The starting design is a nanobody directed against the U6 snRNA-associated Sm-like protein LSm1 from Ecdysozoa.

Target sequence: MNKPELEGTAHLLDELDKKLMVLLRDGRTLIGYLRSVDQFANLVLHRTIERIHVGKEYGDIPRGIFIVRGENVVLLGEIDTEKEDKLPLTEVSVDDILDAQRKEQELKIEKHRLITKALKERGLQINADLVQDDLY

Starting binder sequence: QVQLVESGGGMVQPGGSLRLSCAASGFTFKFAAMSWVRRAPGKGPEWVSTIAPFSLYINYADSVKGRFTISRDNAKNTLYLQMNSLKPEDTALYYCAARGFGSPGEHWGQGTQVTVSS

Predicted structure:
């Protein structure tokens, strides 16, 4: 297991001081400025927010200086602030987006329970054909 | 539009080797984690290996550790899987996957068949 590769992380240095979106393994989205990448593939982001999206709403949690281990990075993106303002999304307060997130998660759990029940009533098993998101 | 095209599969004897390729387009390849997933006959999908953006992290399923090597060439937008010491239980349709682009299972290629038999 080769974590991290020197050549790969050297190219990440081209992204220093850029505003990046970072999607994590657990689904969190961070937006911040990449200030350093160390030899263990830790990314240090400054002026970082965690952006939570629920439907067409989003809320931003300030995180300041945030350290991301390379093993948790799923997707990067360079942020173009001009295009960011054109997205059809509504910013809400932190409290409101956290409430919305909780409700969305509760609905997902209930939907999963109902699907599991329906499959069992038909003699089927859940997860037989599903790809697990955490096979990382 | 994300597109992934796997190739390099084929028929091989036990103990043999194959190298799979996955040509990627429609996204910034170097920024995405890439995975290999396989589906054996009559079974559900099985994760094989993942390589993070910029090769920040590499991991393997226990069943393939020491035999398979994942790599990427960001200049060619290509993901690789070098498979050595192949066993009959490695027989499967192998898919290349890019995570972070909506529904997880919808960003797969068509797959490339690997068959390991005498």
């Amino acid at each position: 297991m080769n974590k991290p590769e020197l050549e790969g992380t050297a190219h990440l240095l081209d992204e220093l001081d850029k505003k990046l979106m970072v999607l994590l393994r657990d689904g969190r989205t961070l937006i911040g400025y990449l200030r350093s990448v160390d030899q263990f593939a830790n990314l240090v982001l400054h002026r970082t927010i965690e952006r939570i999206h629920v439907g067409k709403e989003y809320g931003d949690i300030p995180r300041g200086i945030f350290i991301v281990r390379g093993e948790n990075v799923v997707l990067l993106g360079e942020i173009d602030t001009e295009k960011e303002d054109k997205l059809p999304l509504t910013e809400v307060s932190v409290d409101d987006i956290l409430d919305a997130q909780r409700k969305e998660q509760e609905l997902k759990i209930e939907k999963h329970r109902l699907i599991t029940k329906a499959l069992k009533e038909r003699g089927l098993q859940i997860n037989a054909d599903l790809v697990q998101d955490d096979l990382y | 539009q994300v597109q992934l095209v796997e190739s390099g599969g084929g028929m091989v004897q036990p103990g043999g080797s194959l190298r799979l390729s996955c040509a990627a387009s429609g996204f910034t390849f170097k920024f995405a984690a890439m995975s290999w997933v396989r589906r054996a006959p009559g079974k559900g999908p099985e994760w094989v290996s993942t390589i993070a953006p910029f090769s920040l992290y590499i991991n393997y399923a226990d069943s393939v550790k020491g035999r398979f090597t994942i790599s990427r060439d960001n200049a060619k937008n290509t993901l690789y899987l070098q498979m050595n010491s192949l066993k009959p239980e490695d027989t499967a349709l192998y898919y290349c996957a890019a995570r972070g682009f909506g529904s997880p299972g919808e960003h797969w290629g068509q797959g490339t068949q690997v068959t390991v038999s005498s």

Residues are numbered sequentially along each chain, not by an antibody convention. The binder's CDR1 lies along a target strand, where Phe31 and Ala33 form backbone hydrogen bonds with target Leu76 and Val74, respectively. CDR2 reaches from this strand to the helix carrying target His11 and Leu12, CDR3 meets target Val74 and Leu75, and the framework contacts the target's C-terminal tail. All structures and outcomes described here are computed predictions, and none has been checked by experiment.

Each mutant of the binder is compared with the template, meaning the best design so far, which is initially the starting design.

F101R replaces a CDR3 phenylalanine that rests on target Leu75. The mutant is predicted to bind far more loosely than the template, and no reliable pose emerges. A charged side chain probably suits this nonpolar surface poorly.

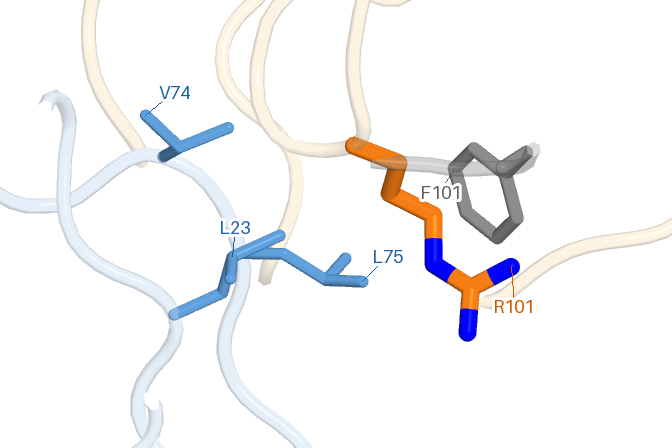
F101R overlaid on the template pose near target Leu23, Val74 and Leu75, with the old side chain gray, the new one orange and target residues blue. In every panel, a dashed line is a polar contact in that particular model; only those that persist from model to model count as bonds in the text.

A33L enlarges a CDR1 alanine that touches target Val74 and Tyr136 and pairs with the Val74 backbone. In modelled binding, the advantage goes to the template. Leu33 still touches Val74 but loses the hydrogen bond and Tyr136, and the pose shifts, drawing binder Leu56 away from target Ala41 and Leu43. The added bulk may push the backbones apart.

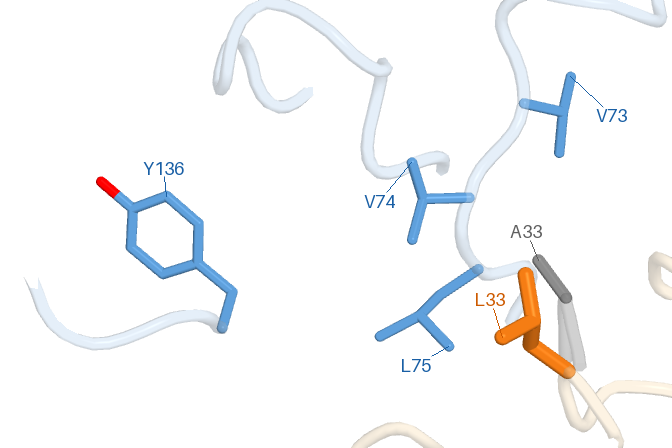
A33L beside target Val73, Val74, Leu75 and Tyr136.

L56S alters a CDR2 leucine nestled among target Leu12, Ala41, Leu43, Gly70 and Val73. Set against the template, its computed binding is greatly inferior. The complex cannot be modelled with confidence, plausibly because a short, polar serine leaves this hydrophobic patch uncovered.

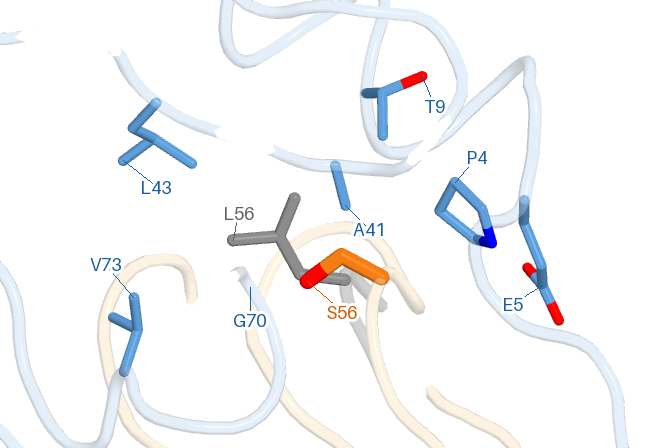
L56S overlaid on the template pose near target Ala41, Leu43, Gly70 and Val73.

P53L exchanges the CDR2 proline that lies against target Val73 and Val74. Predicted binding places the mutant far below the template. Its position on the target is uncertain, but proline restricts the backbone and may hold CDR2 in a shape that leucine does not preserve.

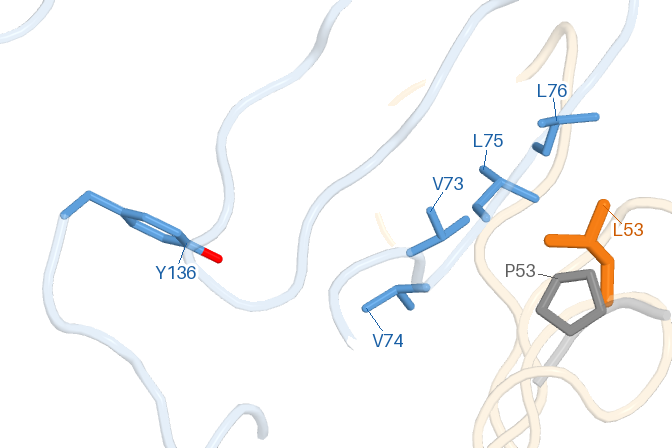
P53L beside target Val73, Val74, Leu75 and Leu76.

A33Y puts an aromatic ring on the CDR1 position that contacts target Val74 and Tyr136. Expected affinity falls sharply relative to the template, and no dependable arrangement is found. Together with A33L, this suggests that the starting pose leaves little room here.

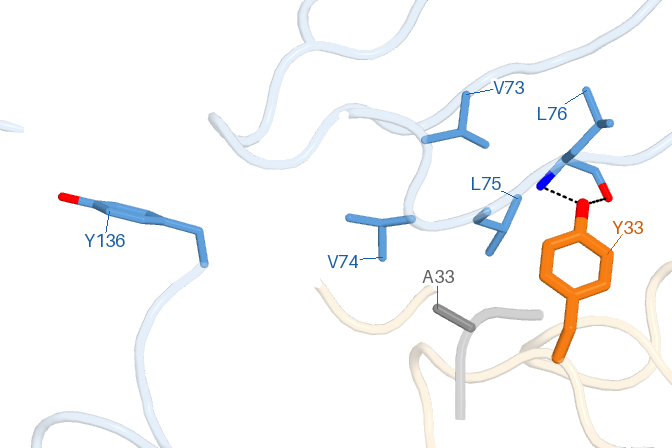
A33Y beside target Val74, Leu75, Leu76 and Tyr136.

S35F changes a serine at the end of CDR1 that only grazes target Leu135. The mutant is modelled as a much looser binder than the template, with no well-defined pose. So marginal a contact does not explain the loss, although the ring might crowd neighbouring binder residues.

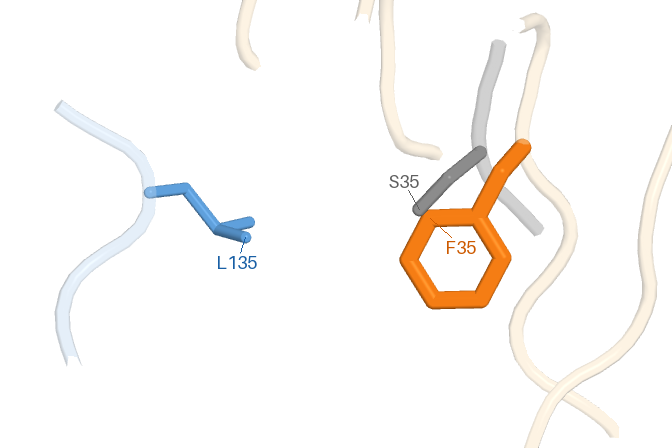
S35F beside target Leu135.

Y57S removes the CDR2 ring that leans on target Glu71. The template holds a large advantage in predicted binding. The mutant cannot be placed reliably, perhaps because serine keeps a hydroxyl but lacks the reach and broad surface of tyrosine.

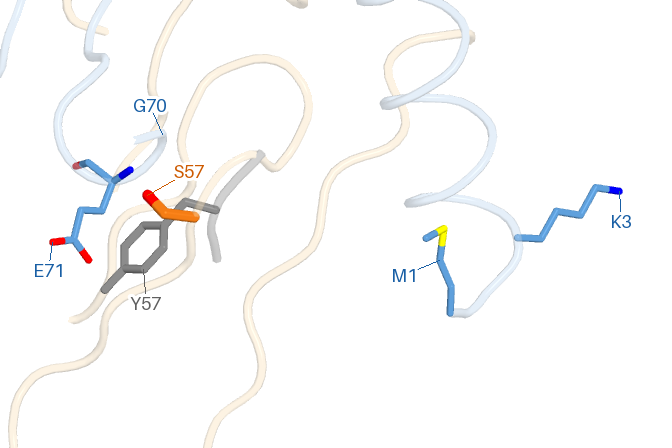
Y57S beside target Met1, Lys3, Gly70 and Glu71.

L56H introduces histidine where the CDR2 leucine meets the patch around target Leu12, Leu43 and Val73. Its modelled binding is far inferior to that of the template. No trustworthy contacts can be assigned, but a flat, polar ring is probably a poor match for these aliphatic side chains.

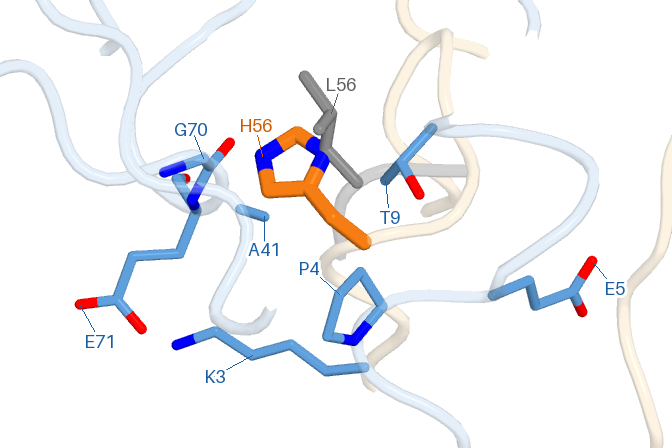
L56H overlaid on the template pose near target Glu5, Thr9, Ala41 and Gly70.

L56Y substitutes tyrosine for the same leucine, whose partners also include target Ala41 and Gly70. The prediction puts this mutant far below the template, without a settled pose. Since serine, histidine and tyrosine all fare badly, the site appears to favor both the shape and the nonpolar character of leucine.

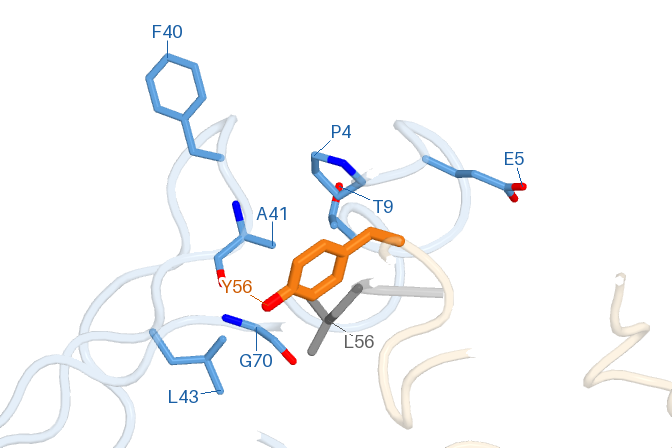
L56Y overlaid on the template pose near target Phe40, Ala41, Leu43 and Gly70.

A32L lengthens a CDR1 alanine in faint contact with target Val74 and Leu75. Computed affinity is greatly decreased relative to the template, and the binding mode is unresolved. Ala32 lies between the binder residues that pair with the target strand, so bulk here may distort that segment.

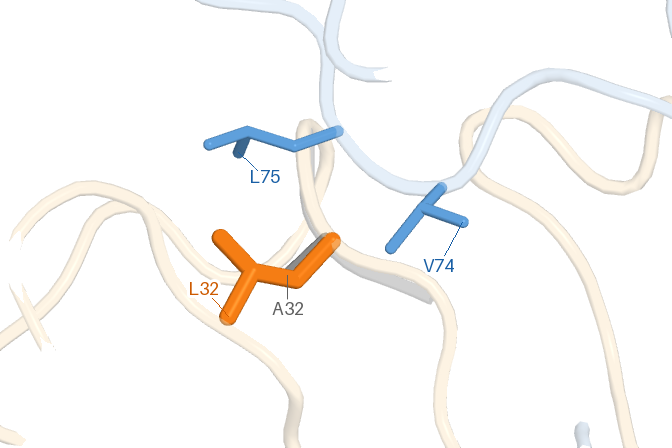
A32L beside target Val74 and Leu75.

G100K adds a side chain to a CDR3 glycine that brushes target Leu23, Val74 and Leu75. The mutant is predicted to bind more tightly and becomes the template. Lys100 itself only skims Leu75, but the pose shifts. Binder Lys30 gains a salt bridge with target Glu15 while approaching the like-charged target Lys18. Binder Pro53 gains target Leu75 and loses Val73, and binder Ala33 gives up both its packing and its hydrogen bond with target Val74. The benefit thus seems indirect, possibly because replacing a flexible glycine reshapes CDR3 and reseats the binder.

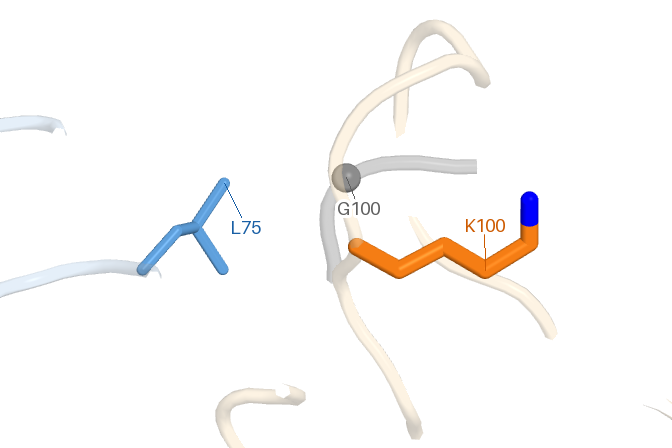
G100K beside target Leu75, with the previous binder overlaid on the new pose.

F101L alters the CDR3 ring, which in the G100K template spreads across target Met21, Val22, Leu23, Leu75, Leu76 and Gly77. The advantage in computed binding lies with the template. Leu101 retains only Met21, Leu75 and Leu76. Read alongside F101R, this suggests that the position needs a broad face as well as hydrophobicity to span the neighbouring strands.

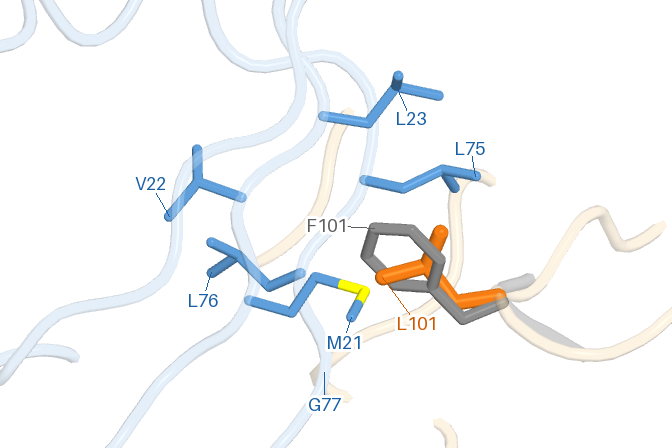
F101L beside target Met21, Val22, Leu23, Leu75, Leu76 and Gly77.

F54I replaces a CDR2 phenylalanine lodged against target His11, Leu12, Glu15 and Leu76. Compared with the template, its predicted binding is markedly inferior, and no credible pose results. The shorter, branched isoleucine probably cannot bridge helix and strand as the ring does.

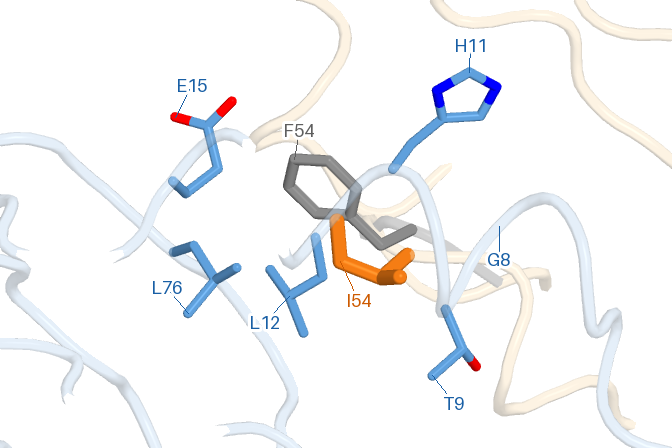
F54I overlaid on the template pose near target His11, Leu12, Glu15 and Leu76.

K100F exchanges the CDR3 lysine that skims target Leu75. Modelled binding places the mutant above the template, and Phe100 is carried forward. The ring likewise makes only glancing contact with Leu75, and binder Tyr57 loses a hydrogen bond to target Arg25, so the contacts do not explain the gain. A positive charge seems unnecessary here, and lysine and phenylalanine may both act through loop conformation.

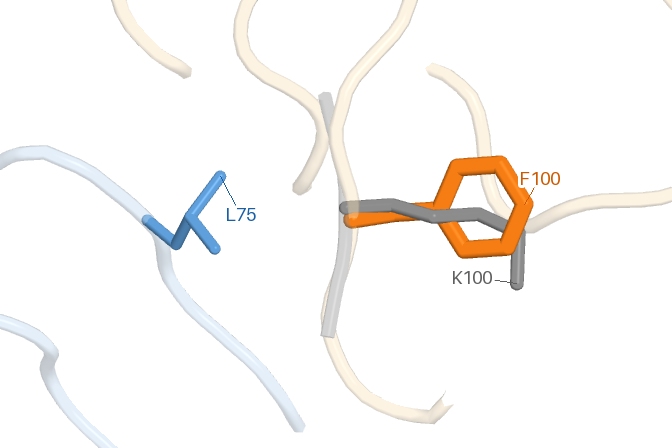
K100F beside target Leu75.

F31L changes the CDR1 phenylalanine that covers target Glu15, Leu76, Gly77 and Glu78 and pairs with the Leu76 backbone. Predicted affinity decreases relative to the template, which is retained. Leu31 loses the Glu15 contact and the backbone hydrogen bond, although binder Tyr57 regains its bond to target Arg25. The ring may help to keep CDR1 aligned with the strand.

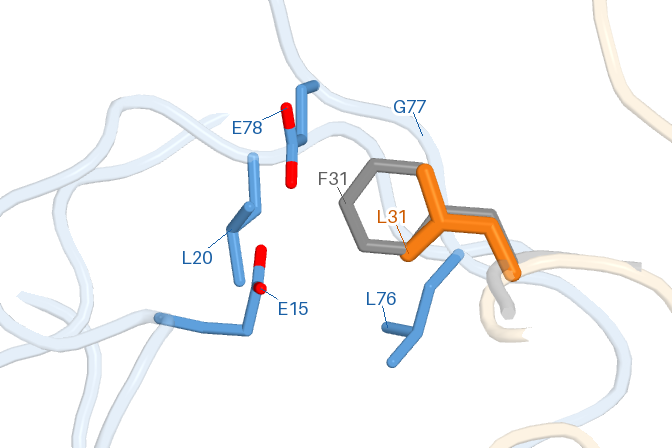
F31L beside target Glu15, Leu20, Leu76, Gly77 and Glu78.

The best design overall differs from the start only by G100F, reached through G100K and then K100F. It is predicted to bind far better than the starting design, although its interface is modelled with only moderate confidence.

Final binder sequence: QVQLVESGGGMVQPGGSLRLSCAASGFTFKFAAMSWVRRAPGKGPEWVSTIAPFSLYINYADSVKGRFTISRDNAKNTLYLQMNSLKPEDTALYYCAARFFGSPGEHWGQGTQVTVSS

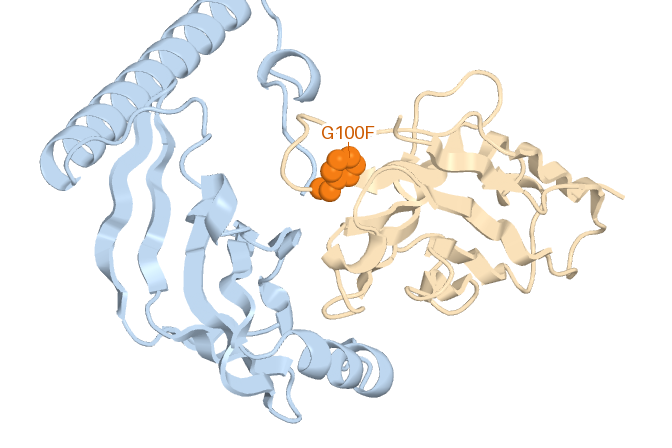
The whole final complex, with the target pale blue, the binder pale orange and the G100F side chain as orange spheres.

The predictions favor a binder that covers the target strand around Leu75 and Leu76 with nonpolar side chains from all three CDRs. Phenylalanine is preferred to the aliphatic replacements tried at binder positions 31, 54 and 101: Phe31 pairs with the strand, Phe54 links it to the helix around target Leu12, and Phe101 extends to target Met21 and Leu23. CDR2 also does best with proline at 53, leucine at 56 and tyrosine at 57. Polar contacts from binder Lys30 to target Glu15, binder Ser55 to target Glu5 and the binder Ile58 backbone to target Asn2 accompany this core, though no mutant isolates their value. At binder position 100, phenylalanine is favored over lysine and lysine over glycine, despite little direct contact. The predictions argue against charged or polar replacements at 56 and 101, against trimming the interface rings and, at least in the starting pose, against bulky side chains at 32, 33 and 35.